# Nanobody mutations at the interface with a DUF2249 protein

The target is a bacterial DUF2249 domain-containing protein.

Target sequence: MQLIPENAQKVDVEGATVDFYKFEKDGITYYAFDTSRCGPPEPMVNAMAGLKLITAPNVKLIMINHKMPMGLLNKIEENYDIEKEELPDGRVKLVFSYRPGKSEEANLNDSSCHG

Starting nanobody, numbered sequentially along the chain: EVQLVESGGGLVQPGGSLRLSCAASGFKGGWYILGWFRQAPGQEREFVALILNGLDVTDYSDSARGRFTISRDNAKNTVYLQMNSLKPEDTGVYFCAAIQVVAGTLGQLYVYWGQGTQVTVSS

Predicted structure:
Amino acid sequence: MQLIPENAQKVDVEGATVDFYKFEKDGITYYAFDTSRCGPPEPMVNAMAGLKLITAPNVKLIMINHKMPMGLLNKIEENYDIEKEELPDGRVKLVFSYRPGKSEEANLNDSSCHG
Amino acid sequence: EVQLVESGGGLVQPGGSLRLSCAASGFKGGWYILGWFRQAPGQEREFVALILNGLDVTDYSDSARGRFTISRDNAKNTVYLQMNSLKPEDTGVYFCAAIQVVAGTLGQLYVYWGQGTQVTVSS
């Protein structure tokens, strides 16, 4: 509830299935989304959409989810700086930050299928 | 046009293993997530495992974690579910799913289903 400031602006994010919110704090642009009430595959879909927004050190992504997304973390921990927090209500909060020289290697756009 | 053909189901004793395969074709481009769901008699279809293309990020239901492994063979456009340490409660019809994430504006998820393959775990 108070994890996303009241002044956050709802924004459209390509490929997302839940609302994203944008706010600024201390020169950092934050994008935030909450999939804690969603089932698979929505947490991962929205995380992947959000990670594409982290293109510079002054942009960060906040993910709120019902469980630690270990599958995602195992694949991208070398590409982003990730702060992890267990919230008092049992949810988790992750903050993803750009990692110079590493985030460019994440290959987030190479996921198309061919029939 | 999207076609998903499952195989590998059968009868197995408790503690046994099965490997399910899903041959996928007919994708129109765009982003697809591949996965497995199952349905026991009298129950709703439930999530088992998924794999995101590209990075091969995986997720599992609590009942599958540690026993089942989803993987993909990109050269064959095939996704697999390796099921180990099977239990009677794993019995059901296993469906391959292709979940389309539509690029552009706010995305919607569309799910394409295979016909299913029966898995029976019984002594």
């Amino acid at each position: 509830m108070q994890l996303i400031p009241e002044n956050a602006q709802k924004v459209d994010v390509e490929g997302a299935t839940v609302d994203f919110y944008k706010f600024e704090k201390d020169g950092i642009t934050y994008y935030a989304f909450d999939t804690s009430r969603c089932g698979p595959p929505e947490p991962m879909v929205n995380a992947m959409a959000g990670l594409k927004l982290i293109t510079a050190p002054n942009v960060k992504l906040i993910m709120i989810n019902h469980k630690m997304p270990m599958g995602l973390l195992n694949k991208i921990e070398e590409n982003y700086d990730i702060e992890k927090e267990e919230l008092p209500d049992g949810r988790v909060k992750l903050v993803f930050s750009y990692r110079p020289g590493k985030s460019e290697e994440a290959n987030l756009n190479d996921s198309s299928c061919h029939g | 046009e999207v076609q998903l053909v499952e195989s590998g189901g059968g009868l197995v004793q408790p503690g046994g293993s099965l490997r399910l395969s899903c041959a996928a074709s007919g994708f129109k481009g765009g982003w697809y997530i591949l996965g497995w769901f199952r349905q026991a008699p009298g129950q709703e279809r439930e999530f088992v495992a998924l794999i995101l293309n590209g990075l091969d990020v995986t997720d599992y239901s609590d009942s599958a974690r540690g026993r089942f492994t989803i993987s993909r063979d990109n050269a064959k456009n095939t996704v697999y579910l390796q099921m180990n340490s099977l239990k009677p409660e794993d019995t059901g019809v296993y469906f391959c799913a292709a979940i389309q994430v539509v690029a552009g504006t706010l995305g919607q998820l569309y799910v394409y289903w295979g016909q299913g393959t029966q898995v029976t775990v019984s002594s």

All structures and binding changes described here are computational predictions, not experimental observations.

## The CDR loops and the target's helices

Is the W31S+G54H version a better binder than the starting design?

Result: No, they are predicted to be on par. In CDR1, S31 gives up tryptophan's contacts with target M48 and S111. In CDR2, H54 gains packing against target N109 and D110 and a hydrogen bond to the N109 backbone. Gains may offset losses.

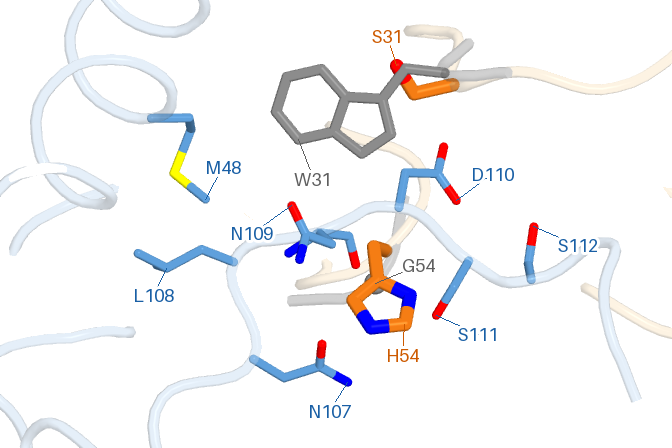
W31S+G54H near target M48, N109, D110 and S111, with old side chains gray, new ones orange and target residues blue. Each close-up shows one of several predicted models, with close polar atoms joined by dashes; the text goes by what most predictions agree on, which may be fewer bonds.

Does G30N+V57W weaken binding?

Result: Yes, in the model it does. Originally, G30 forms a backbone hydrogen bond with target C113, and V57 nestles among target M44, G71, L72 and K75. The variant cannot be placed reliably. Tryptophan may overfill valine's site, though neither mutation is tested alone.

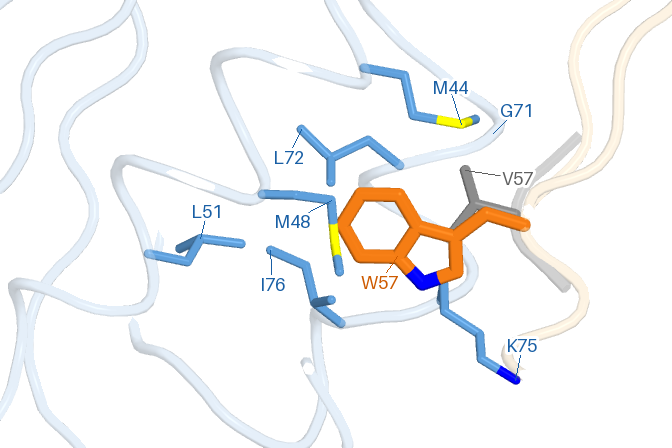
V57W among target M44, G71, L72 and K75.

Is the I99L+G104A variant a poorer binder than the best design so far?

Result: Yes, it is predicted to be poorer. In CDR3, L99 still meets target P41, while A104 loses glycine's faint contact with target E14. Binder V101 and L109 lose target V45 and T17 respectively, suggesting an unfavorable loop shift.

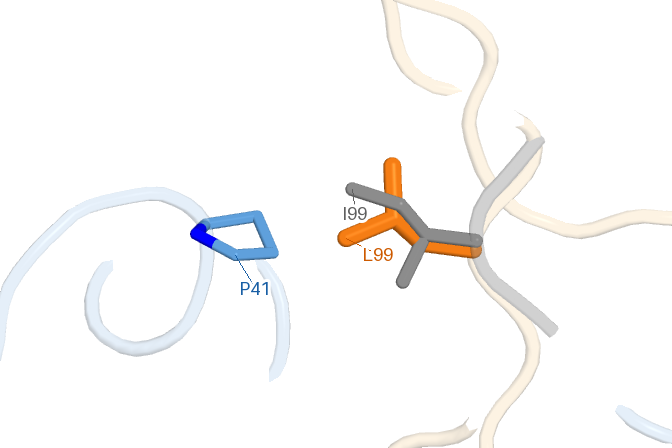
I99L beside target P41.

Does W31T make a better binder?

Result: No, predicted binding is comparable. Threonine rests against target D110, replacing tryptophan's packing with target M48 and S111 and its hydrogen bond to S111. The large ring appears dispensable.

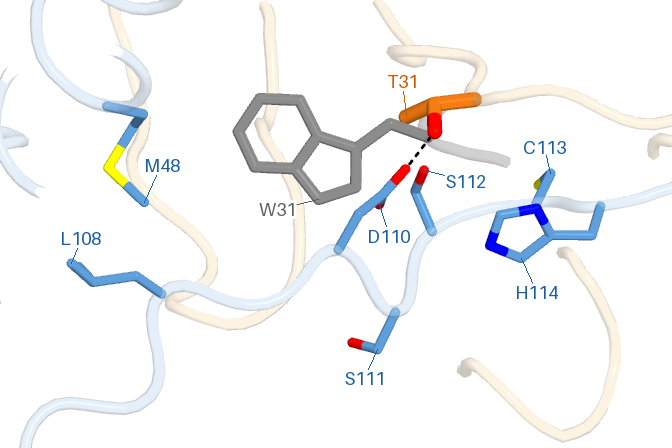
W31T near target M48, D110 and S111.

Does V102A weaken binding?

Result: No, computed binding looks unaffected. Neither side chain holds a steady target contact at this CDR3 position, which probably explains the tolerance.

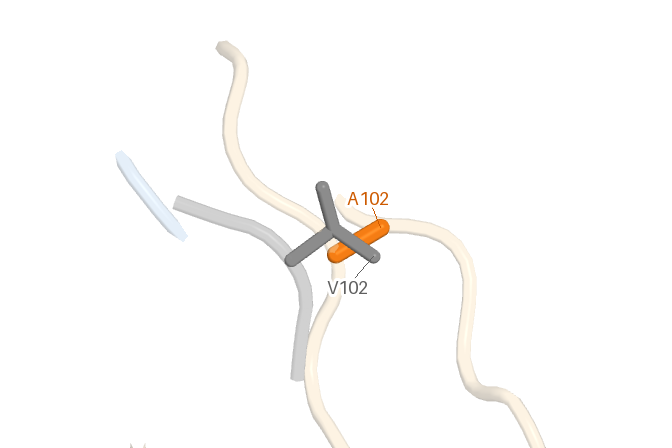
V102A, with no target residue close enough to draw.

Is the D56F variant a poorer binder?

Result: Yes, the model makes it poorer. D56 in CDR2 only grazes target K75, and the variant's placement is uncertain. A bulky aromatic ring may fit badly at this edge.

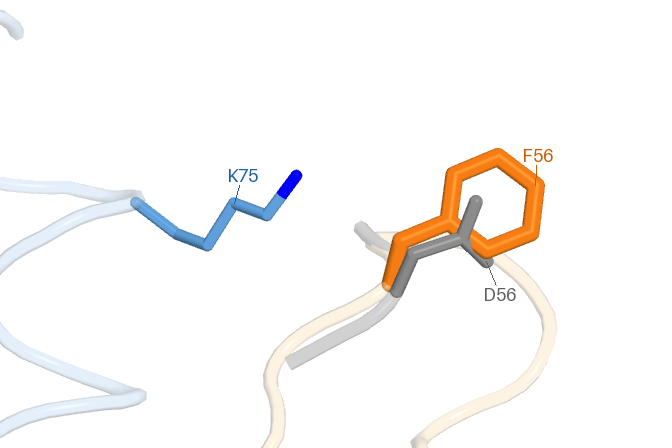
D56F near target K75.

Is the G54D version a better binder?

Result: No, it is predicted to be poorer. G54 brushes target D110 and S111, and no dependable arrangement emerges with aspartate. Since histidine is tolerated here alongside W31S, repulsion from target D110 seems likelier than crowding.

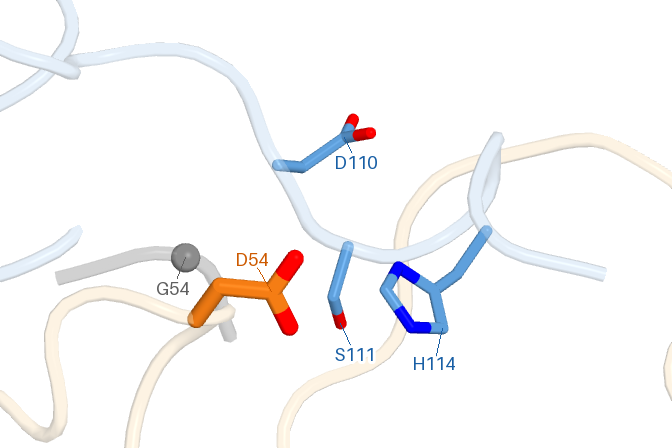
G54D near target D110 and S111.

## The target's loops and helix edges

Does G30D+G107A weaken binding?

Result: No, it strengthens predicted binding, and both mutations are carried forward. A107 in CDR3 keeps the backbone hydrogen bond to target A16 and adds packing against target G15, while D30 loses the bond to target C113. Alanine's methyl group may outweigh this and other lost contacts, but its effect is not isolated.

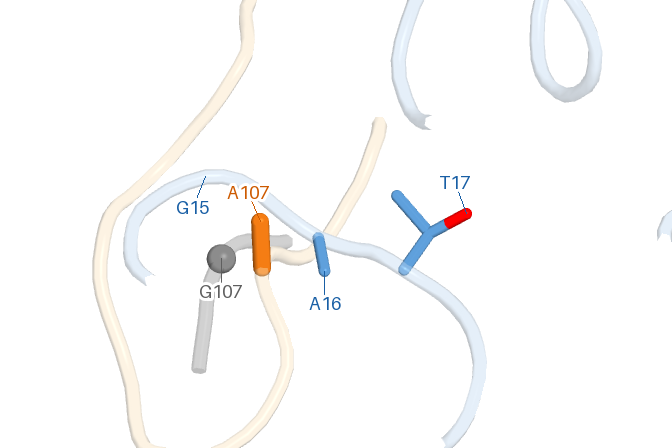
G107A beside target G15, A16 and T17.

Is the G54R+D59L variant a poorer binder than the best design so far?

Result: Yes, far poorer in the prediction. G54 has no steady partner, whereas D59 forms a salt bridge with target K67 that leucine cannot make. That loss is a plausible cause, but the new geometry is uncertain and arginine may contribute.

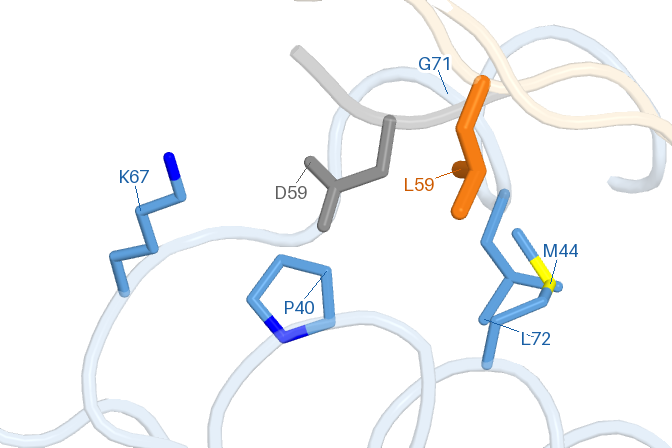
D59L near target P40, M44 and K67.

Does N53P make a better binder?

Result: Yes, it is predicted to bind better and is kept. Asparagine lies against target C113, while proline only skims target D110. The contacts do not explain the gain; proline may stiffen CDR2 in a suitable shape.

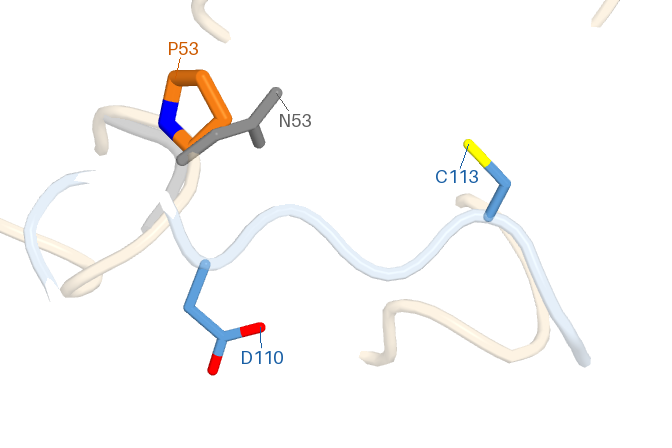
N53P near target D110 and C113.

Does L106R weaken binding?

Result: No, modelled binding looks unchanged, and leucine stays. Arginine preserves packing with target T17 and V18, adding a hydrogen bond to the T17 backbone and a salt bridge to target D19. The cost of stripping water from these groups may cancel the benefit.

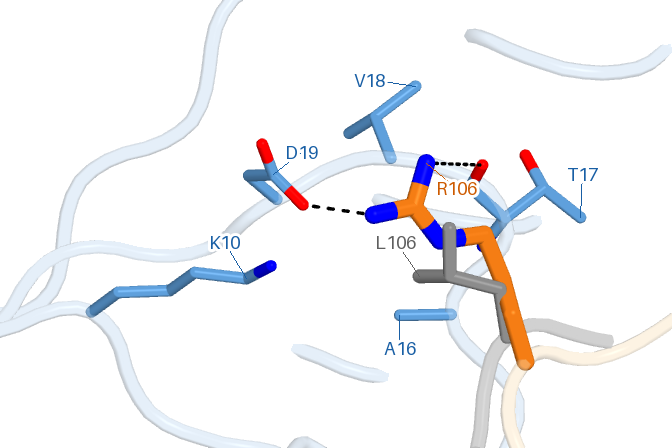
L106R beside target T17, V18 and D19.

Is the W31T+T105P variant a poorer binder?

Result: No, it is predicted to be equivalent and is not kept. T31 loses tryptophan's now marginal contact with target S111, and binder position 105 grazes target D12 either way. Both positions seem peripheral.

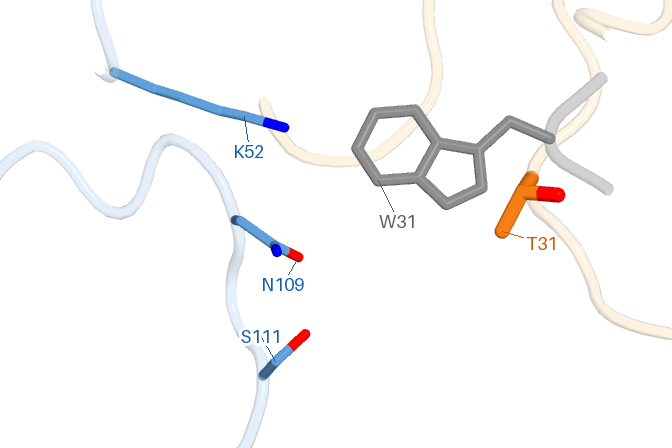
W31T near target K52, N109 and S111.

## The hydrophobic center and its rim

Is the L50N+T58R version a better binder than the best design so far?

Result: No, it is predicted to be much poorer. L50 covers target P40 and P41, and T58 lightly meets target G71 and L72. The variant has no trustworthy bound structure. Polar asparagine may suit the proline rings badly, or arginine may crowd its neighbors.

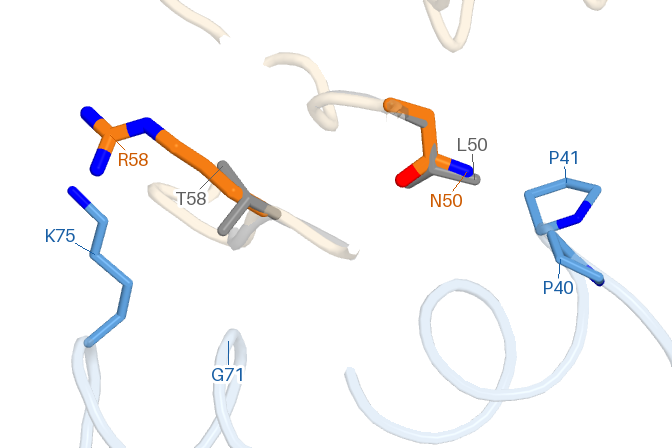
L50N+T58R laid onto the earlier design's pose, near target P40, P41, G71 and K75.

Does L55I+L109I weaken binding?

Result: No, computed binding holds steady, and both leucines stay. I55 retains target M48 and N107 but loses L108. I109 retains target T17 and P41 and adds E42. Similar size and hydrophobicity appear sufficient.

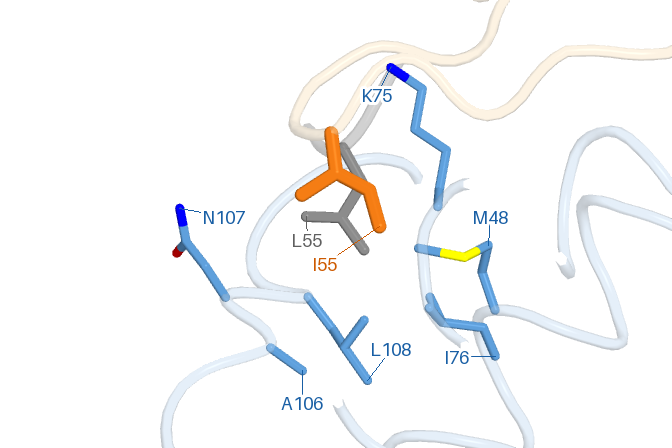
L55I near target M48, N107 and L108.

Is the L55H+D59W variant a poorer binder?

Result: Yes, by a large predicted margin. The pair replaces a leucine lying against target M48, N107 and L108 and removes the salt bridge to target K67. The model cannot place it with confidence. Losing D59 again accompanies a steep drop, although histidine may share responsibility.

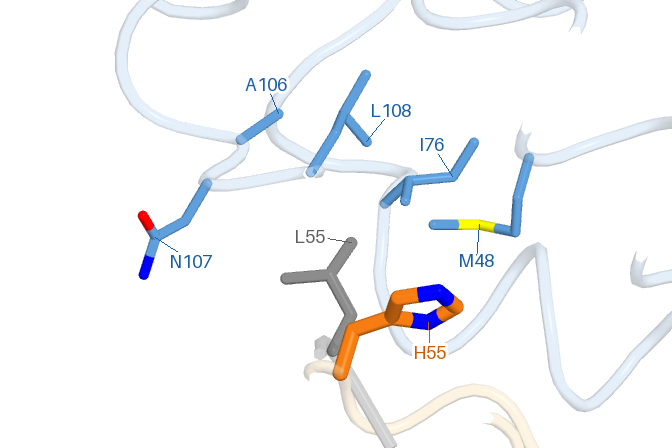
L55H laid onto the earlier design's pose, near target M48, N107 and L108.

Does I33T+T58V make a better binder?

Result: No, predicted binding is far weaker. I33 presses against target P41, while T58 skims target G71 and L72. The new contacts are uncertain. Smaller, polar T33 may cover the proline poorly, but losing the hydroxyl of T58 could also matter.

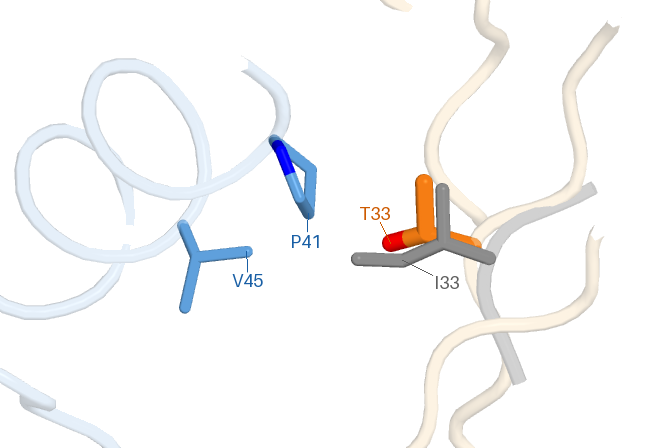
I33T near target P41 and V45.

Does L109Y weaken binding?

Result: Yes, the predicted loss is large. Tyrosine keeps target P41 and gains a hydrogen bond to target E42, but loses target T17. With isoleucine tolerated, this site seems to prefer a compact aliphatic side chain.

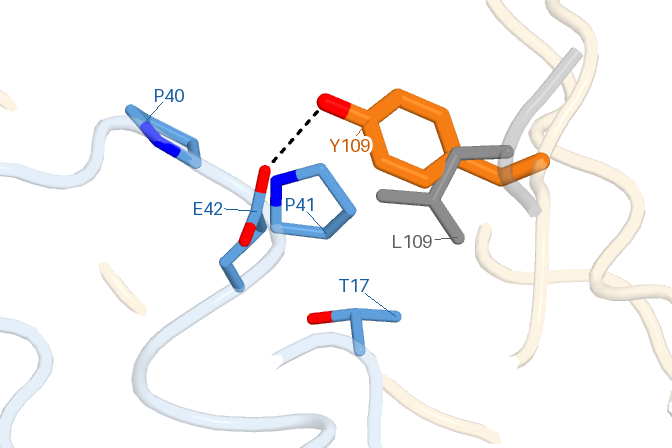
L109Y among target T17, P41 and E42.

Is the D30G+D56G variant a poorer binder than the best design so far?

Result: No, it is predicted to be better, and both mutations are kept. Binder position 30 has no steady contact either way, and position 56 still grazes target K75. Binder L55 loses target M48, so contacts do not explain the improvement. Reduced negative charge or greater backbone freedom might.

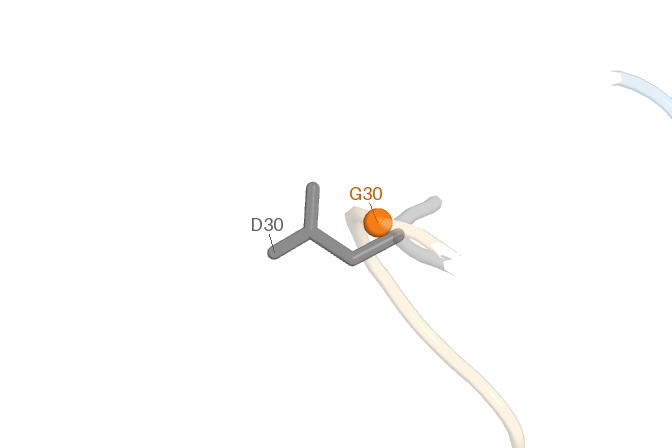
D30G, with no target residue close enough to draw.

## The whole interface

The best design overall carries N53P+D56G+G107A, with position 30 back to glycine. It is predicted to bind far better than the start, with a confidently modelled interface.

Final sequence: EVQLVESGGGLVQPGGSLRLSCAASGFKGGWYILGWFRQAPGQEREFVALILPGLGVTDYSDSARGRFTISRDNAKNTVYLQMNSLKPEDTGVYFCAAIQVVAGTLAQLYVYWGQGTQVTVSS

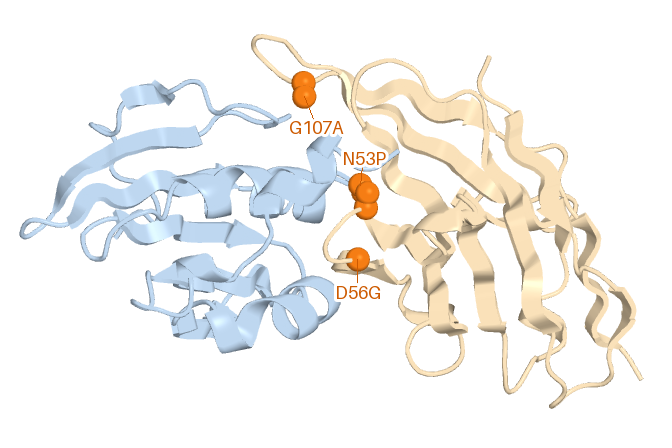
The final complex, with the target pale blue, the binder pale orange and side chains that differ from the start as orange spheres.

What does this target want from a binder?

The predictions favor hydrophobic cover for target P40 and P41, supplied by binder I33, F47, L50, I99 and L109. Binder L52 and V57 extend that cover to target M44, and acidic D59 pairs with target K67. In CDR3, L106 and a small A107 lie along target G15 to V18. In CDR2, the predictions favor proline at 53 and, with less direct support, glycine at 56. Binder positions 31, 102 and 106 tolerate the substitutions tried.

On the binder, the predictions disfavor aspartate at 54, phenylalanine at 56 and especially tyrosine at 109. Paired mutations also caution against polar residues at 33 or 50, tryptophan at 57 and removing the acid at 59. Fit appears to matter more than extra hydrogen bonds or salt bridges.